The starting design was a 67-residue, three-helix minibinder modelled against L-2-amino-thiazoline-4-carboxylic acid hydrolase from Candidatus Bathyarchaeota. All structures and binding effects described here came from computation rather than measurement.

Target sequence: MSLQSPHEFYNVYRDDPAEAKREAYRIGQRMGLAIMEEEDIEGQGLKDLSEIIECAMRQIYGEHNTIVEDGRVIISNSGFCAIMRAALTHNFSWRWIDEHLAWPCLEGLASIVRCDYELRIPSARCRGDKECIHVFELKKDK

Starting design: MSKRDALRAFFLALRVDSAMHRIRKSGASEREKERRAERVAKEMEKIAKETGSEEELEKKLRDFLSE

Computed backbone of the complex, before any changes:
């Protein structure tokens, strides 16, 4: 497989967002499995999730800050983001890429640790906010 | 190119761009940065050409990128 212009994938998936999300989720699951194996991570807790996320985010976004606080894993990024660069370079909808590829990929990653981790996006630069904040926590009863 | 191959290529390109960013941000000399960038580009191209399955691709990428 050679590196090609991302325009081909964007045009193919733009009209099929459900498939895009599903495939991105599967990519995230494979990344998570690979990271857990390589880093010898066996637990299912918030610290385990944060370690896996740290590795994955370095591979995809390049820079971010990950902390575990108050029963949550909080990921923030106000600097370099490979998703942002790809969207700007190729004139993609940044929001579309986040919603259908990046965020589902993170959900897939977390699902390998535990299927009931839930992702929330209280702040996203693709929506006009000052920084990106992603929050994982265990789904509450309901 | 299939839909799946196109999406894999997109994620691969993101990972390459992230690696290049880390190199640019490092404190290494400009010559060393150029050497590292060339190695990343060549190895990622090799991995992309040689790998047929998503599982095998992920393993090779993880091994290389964690160096």
């Amino acid at each position: 497989m050679s590196l090609q212009s991302p325009h081909e994938f964007y045009n193919v998936y733009r009209d099929d967002p459900a498939e895009a999300k599903r495939e991105a989720y599967r990519i995230g699951q494979r990344m998570g499995l690979a990271i857990m194996e390589e880093e010898d991570i066996e637990g299912q807790g918030l610290k385990d999730l944060s370690e896996i996320i740290e590795c994955a985010m370095r591979q995809i976004y390049g820079e971010h800050n990950t902390i575990v606080e108050d029963g949550r894993v909080i990921i923030s990024n106000s600097g370099f983001c490979a998703i942002m660069r790809a969207a700007l370079t190729h004139n993609f909808s940044w929001r579309w890429i986040d919603e259908h590829l990046a965020w589902p990929c993170l959900e897939g990653l977390a699902s390998i640790v535990r299927c009931d981790y839930e992702l929330r996006i209280p702040s996203a630069r693709c929506r006009g906010d000052k920084e990106c904040i992603h929050v994982f926590e265990l789904k509450k009863d309901k | 190119m299939s839909k799946r191959d196109a999406l894999r290529a997109f994620f691969l390109a993101l990972r390459v761009d992230s690696a290049m960013h880390r190199i640019r941000k490092s404190g290494a000399s400009e010559r060393e940065k150029e050497r590292r960038a060339e190695r990343v580009a060549k190895e990622m191209e090799k991995i992309a050409k040689e790998t047929g399955s998503e599982e095998e691709l992920e393993k090779k990428l993880r091994d290389f990128l964690s160096e």

Helix 1 of the binder made most of the interface. Its L7, F10, F11 and L14 lay against a largely hydrophobic target surface that included F9, I27, I83 and L101, with polar contacts at either end. Helix 3 reached target R30 and its neighbours, while helix 2 made no steady contact.

## F10H and L14R

Binder F10 packed against target F9, A86, I97 and L101, and binder L14 against target A82 and I83. Scoring F10H with L14R suggested poorer binding. The variant could not be placed confidently, probably because polar side chains suited this hydrophobic surface badly, although the two effects could not be separated.

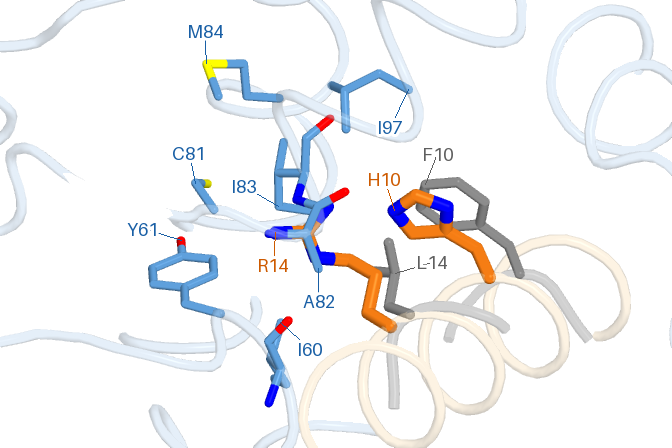
F10H and L14R laid onto the earlier pose near target I60, A82, I83 and I97, with old side chains gray, new ones orange and target residues blue. Dashes in these pictures mark polar contacts in a single prediction; a bond that most other predictions lack is treated as absent in the text.

## A48I

A48I enlarged a helix 2 residue that had no steady target contact. Per the model, binding fell below that of the starting design. No reliable pose emerged, and the contacts offered no explanation.

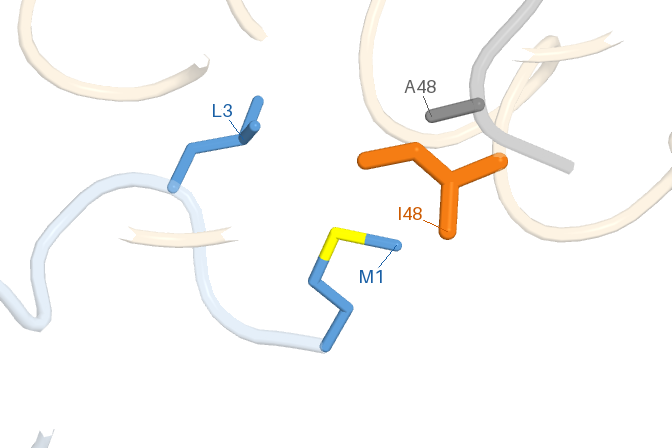
A48I with target M1 and L3.

## D17W

D17W replaced a helix 1 aspartate that formed a salt bridge with target R85. The binder ended up with about the same predicted binding. The tryptophan lay against target R85 and A86 in a shifted pose, so new packing may have offset the lost charge pair. The substitution was not retained.

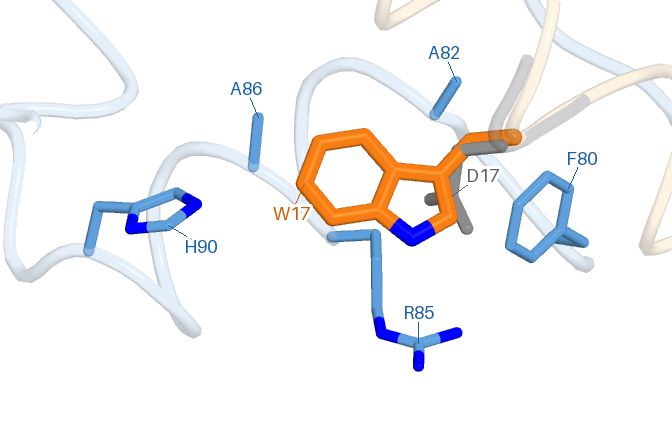
D17W with target F80, R85 and A86.

## M1L

M1L altered the binder's first residue, which rested on target Q4. Predicted binding held steady. Leucine kept that contact and added target E8, apparently an adequate stand-in for methionine in this pose, but it was not carried forward.

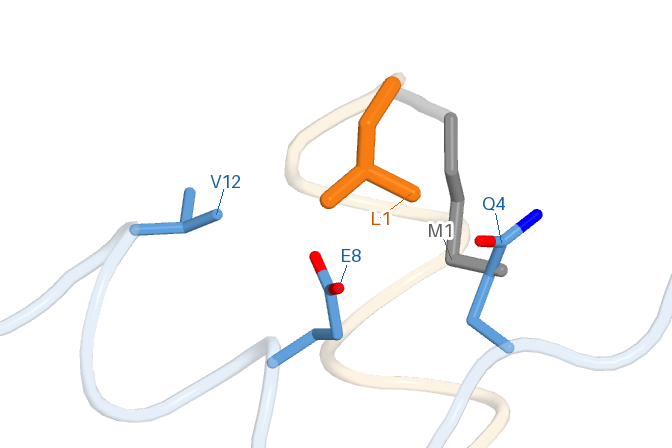
M1L with target Q4, E8 and V12.

## K3S

K3S shortened a lysine that packed on target V12 and Y13 and formed salt bridges with target D16 and E19. There was reason to expect weaker binding. The pose became uncertain, plausibly because serine supplied neither the long aliphatic stem nor the positive charge.

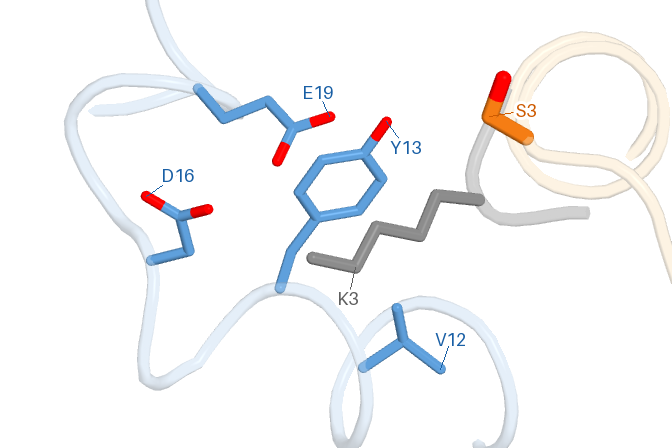
K3S laid onto the earlier pose beside target V12, Y13, D16 and E19.

## I47E

I47E put a charge at a helix 2 position with no steady target contact. The predicted consequence was greatly strengthened binding, and this variant became the best design so far. The glutamate made no steady contact either, but the pose shifted, with binder D17 now packing on target R85 and binder R22 on target R58. The benefit was presumably indirect, perhaps arising from how the helices settled together.

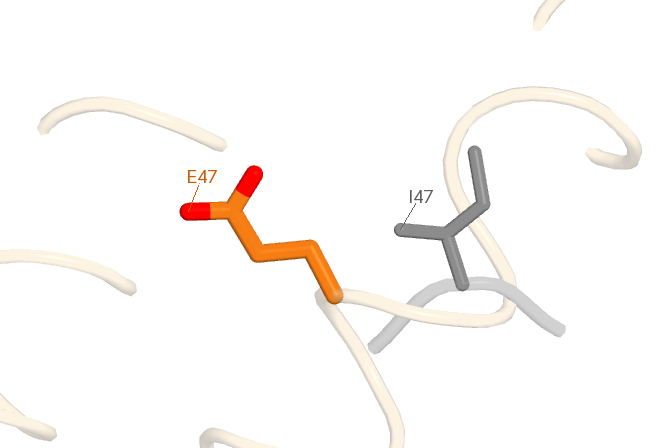
I47E, with the old binder laid onto the new pose and no target residue close enough to be drawn.

## E34K

E34K reversed the charge of another helix 2 residue lacking steady target contact. Scoring suggested better binding, and the substitution was kept alongside I47E. The lysine likewise stayed clear of the target, but binder M1 gained packing on target S5 and P6, and binder A6 on target P6. The contacts did not reveal how the substitution brought this about.

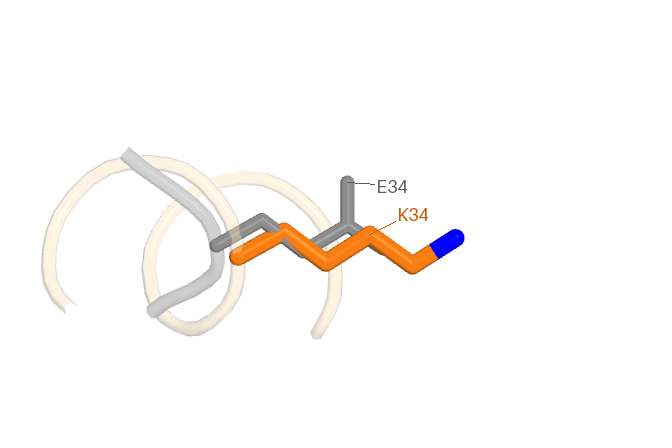
E34K, with no target residue close enough to be drawn.

## L14I and R15F

Binder L14 now touched target I60, A82 and I83, while binder R15 lay on target Q59. With L14I and R15F, modelled binding dropped far below that of the best design so far. Isoleucine kept the leucine's partners and added target A86, and phenylalanine still met target Q59, but binder M1 lost contacts with the target's N-terminus. Either the altered branching or the loss of arginine's polar tip could have been responsible.

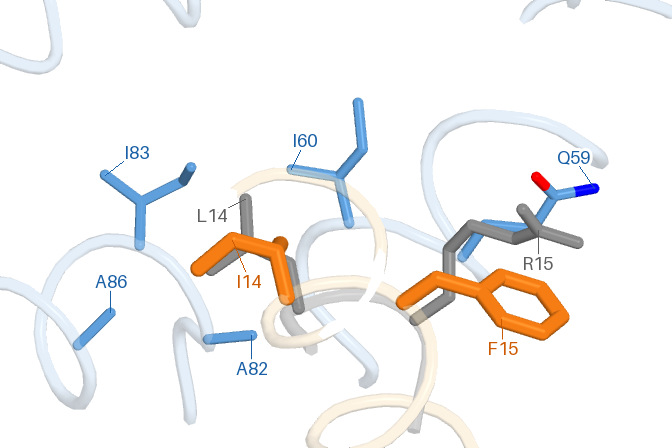
L14I and R15F with target Q59, I60, A82, I83 and A86.

## R15I and E56N

R15I again replaced the arginine on target Q59, and E56N changed a helix 3 residue that packed on target P6 and hydrogen-bonded to target H7. The binder ended up with much worse predicted binding. Isoleucine still touched target Q59, whereas asparagine only grazed target L3 and Q4, and binder M1 again lost contacts. A loosened hold on the target's N-terminus may have contributed, but neither substitution was isolated.

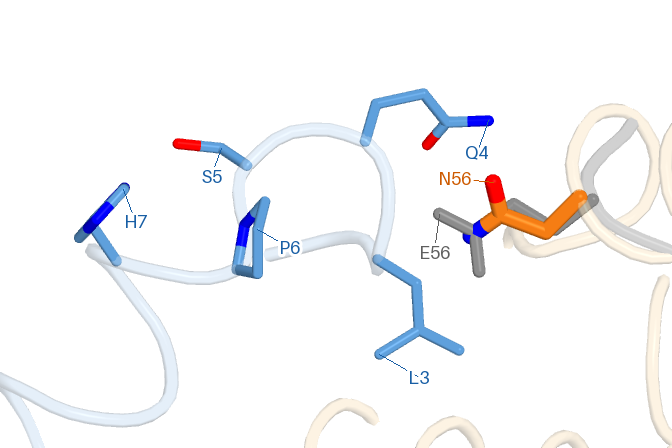
E56N with target L3, Q4, P6 and H7.

## A41K and L61I

A41K in helix 2 and L61I in helix 3 changed residues without steady target contacts. Predicted binding improved, and both were carried forward. Neither new side chain engaged the target steadily, although binder R8 gained packing on target I27. A small adjustment of the helical bundle was a possible cause, with no way to credit either substitution alone.

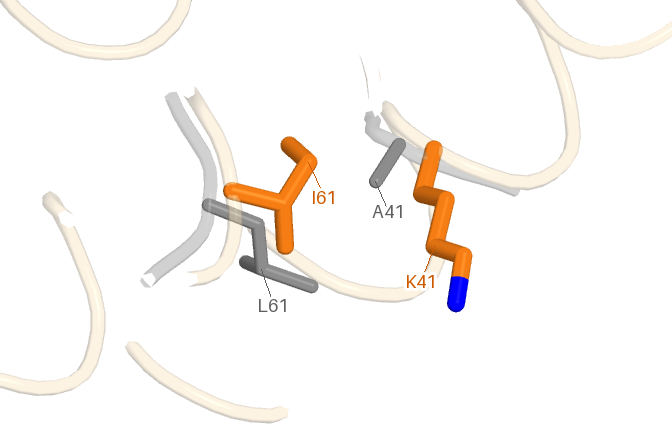
A41K and L61I, with no target residue close enough to be drawn.

## M1V

M1V replaced a methionine that by now packed on target L3, S5 and P6 and made backbone hydrogen bonds to target S2 and L3. There was reason to expect weaker binding. Valine touched only target S2, and binder A6, A9 and E56 all lost target P6. Leucine had been tolerated in the starting pose, so valine's short, β-branched shape or the more developed contacts here may have made the difference.

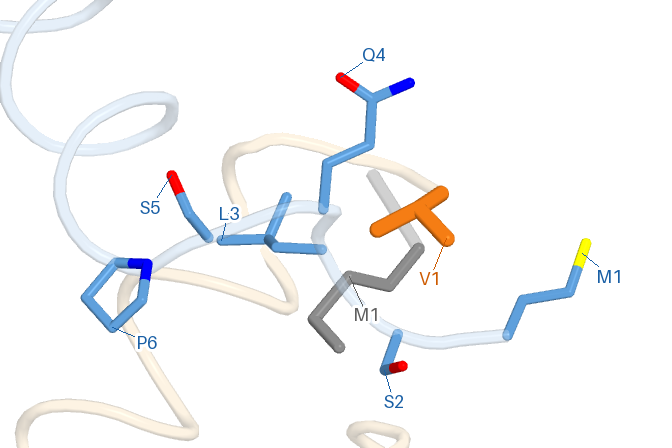
M1V with target S2, L3, S5 and P6.

## R8H

R8H replaced an arginine that packed on target I27 close to the like charge of target R30. The predicted consequence was greatly weakened binding. Histidine kept the packing and even hydrogen-bonded to target R30, while binder M1 lost contacts. The local interactions did not explain the decline, and relieving an apparent repulsion was no guarantee of a gain.

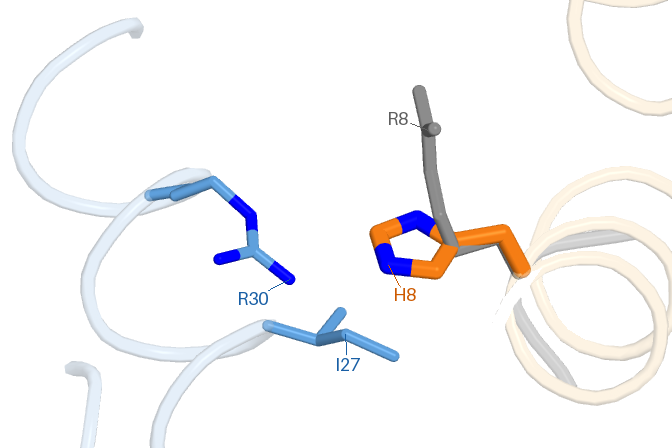
R8H with target I27 and R30.

## A6G and F11G

Binder A6 touched target P6, and binder F11 sat among target A24, I27, L101 and C105. Scoring A6G with F11G suggested much poorer binding. No dependable pose was found. Removing the ring probably left a hydrophobic cavity, and two glycines may also have destabilised helix 1.

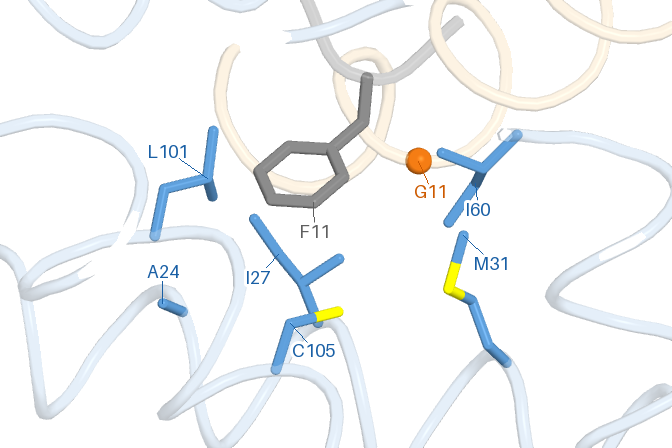
F11G with target A24, I27, L101 and C105.

## R8L and F10M

R8L changed the arginine on target I27, and F10M the ring held by target F9, A86, F92, I97 and L101. Per the model, binding moved sharply downward. The binder's placement became uncertain. Methionine may have filled the aromatic site poorly, but R8H had already shown position 8 to be sensitive, so either change might have sufficed.

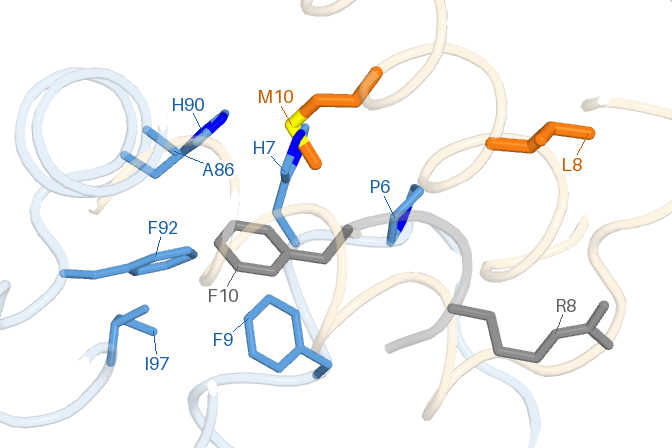
F10M and R8L laid onto the earlier pose near target F9, A86, F92 and I97.

## L65K

L65K placed a charge near the end of helix 3, where leucine had no steady target contact. The binder ended up with far worse predicted binding. Lysine hydrogen-bonded to the backbone of target S111, but the pose shifted and binder M1 lost its hold on target S2 and L3. The leucine may have supported the binder's own packing.

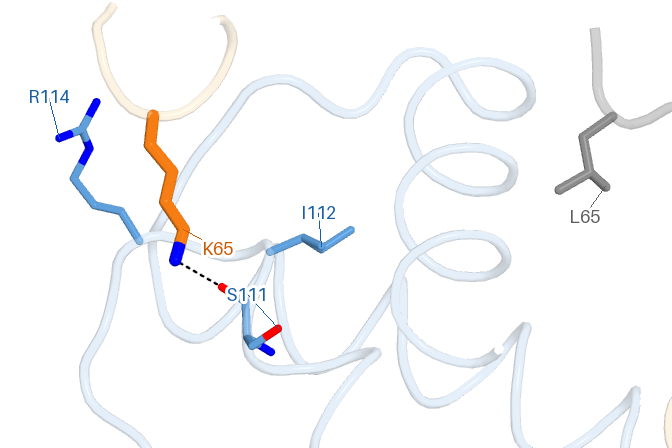
L65K with target S111, I112 and R114, the old binder laid onto the new pose.

## L14D and R22E

L14D and R22E made two binder residues acidic, the leucine on target I60, A82 and I83 and the arginine hydrogen-bonded to the backbone of target R58. Predicted binding deteriorated severely. No confident placement remained. Aspartate would have buried a charge and glutamate could not donate the hydrogen bond, so both were plausible causes.

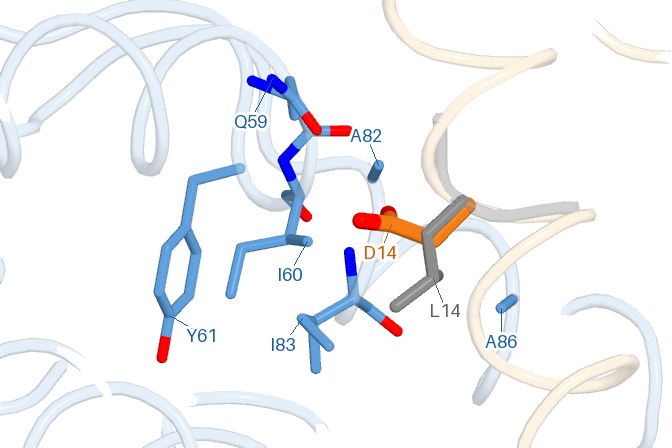
L14D laid onto the earlier pose beside target I60, A82 and I83.

## F10D

F10D alone replaced the ring packed against target F9, A86, F92, I97 and L101. There was reason to expect much weaker binding. As with every variant at this position, the pose was unreliable. A short, charged side chain probably left the site underfilled and was costly to strip of water.

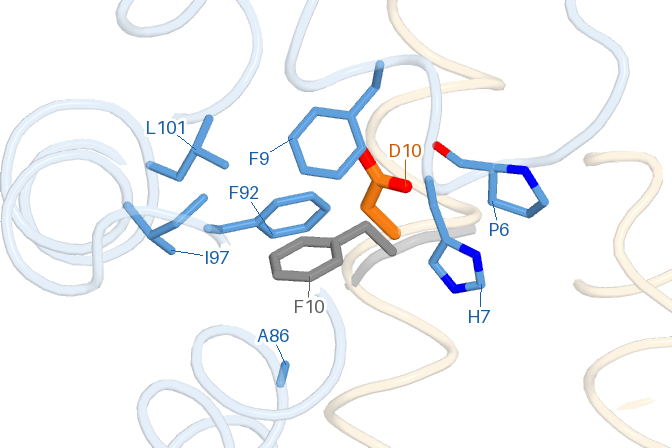
F10D laid onto the earlier pose among target F9, A86, F92, I97 and L101.

## L14F

L14F enlarged the side chain lying on target I60, A82 and I83. The predicted consequence was greatly weakened binding. Phenylalanine kept target A82 and I83 and reached A86, but lost I60, and binder M1 again lost contacts. Together with the other variants here, this suggested that the site needed leucine's shape as well as its hydrophobicity.

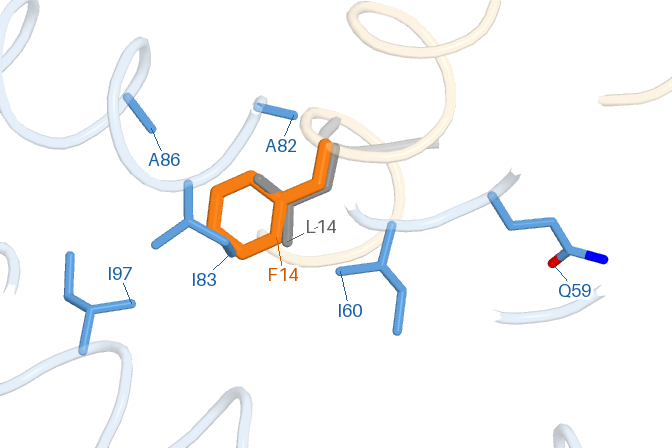
L14F with target I60, A82, I83 and A86.

## R15A

R15A truncated an arginine that both packed on and hydrogen-bonded to target Q59. Scoring suggested much poorer binding. Alanine hardly reached target Q59 and I60, and contacts at binder M1 were lost once more. Since the phenylalanine and isoleucine variants had also fared badly, albeit with second substitutions, the position probably required both length and a polar tip.

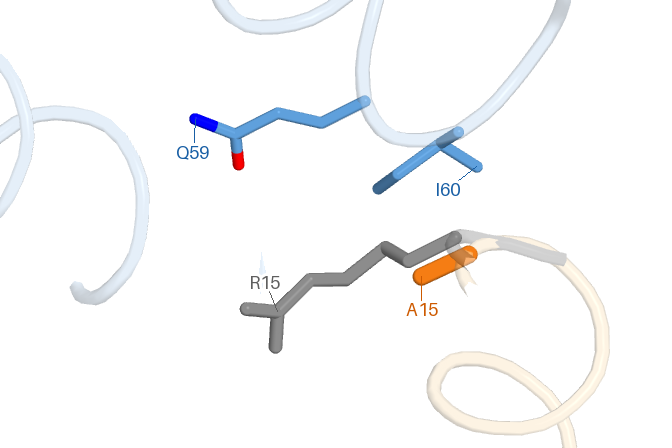
R15A with target Q59 and I60.

## The resulting design and the target's preferences

The best design overall carried E34K, A41K, I47E and L61I. Its interface was modelled confidently, and its predicted binding was far better than that of the starting design.

Final design: MSKRDALRAFFLALRVDSAMHRIRKSGASEREKKRRAERVKKEMEKEAKETGSEEELEKKIRDFLSE

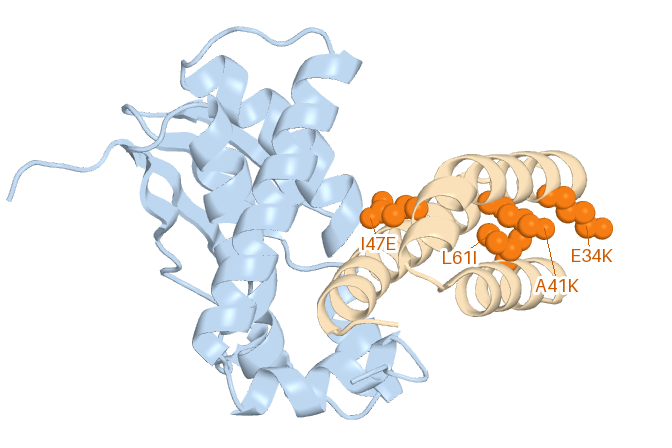
The final complex, with the target pale blue, the binder pale orange and the side chains that differ from the start as orange spheres.

The predictions favored a helix presenting closely fitted hydrophobic side chains. On the binder, this meant phenylalanine at 10 against target F9, F92 and I97, and leucine at 14 against target I60, A82 and I83. Binder F11, on target A24, I27, L101 and C105, was changed only in a pair, and neighbouring L7 went untested, but both belonged to this core.

Around it, the predictions favored long basic residues on the binder: K3 on target V12 and Y13, R8 on target I27 and R15 on target Q59. Binder R22 and K25 added polar contacts to target R58 and E63, though neither was tested alone. Binder M1 and E56 held the target's N-terminal segment, and the M1 contacts receded in many poorer variants.

The changes to avoid were charge, glycine or altered shape in the hydrophobic core, and shortening of the flanking lysine and arginines. All the predicted gains came from positions without steady target contact, although A48I and L65K showed that such positions could also do harm. The predictions therefore favored preserving the contact face of helix 1 while cautiously adjusting the helices that supported it.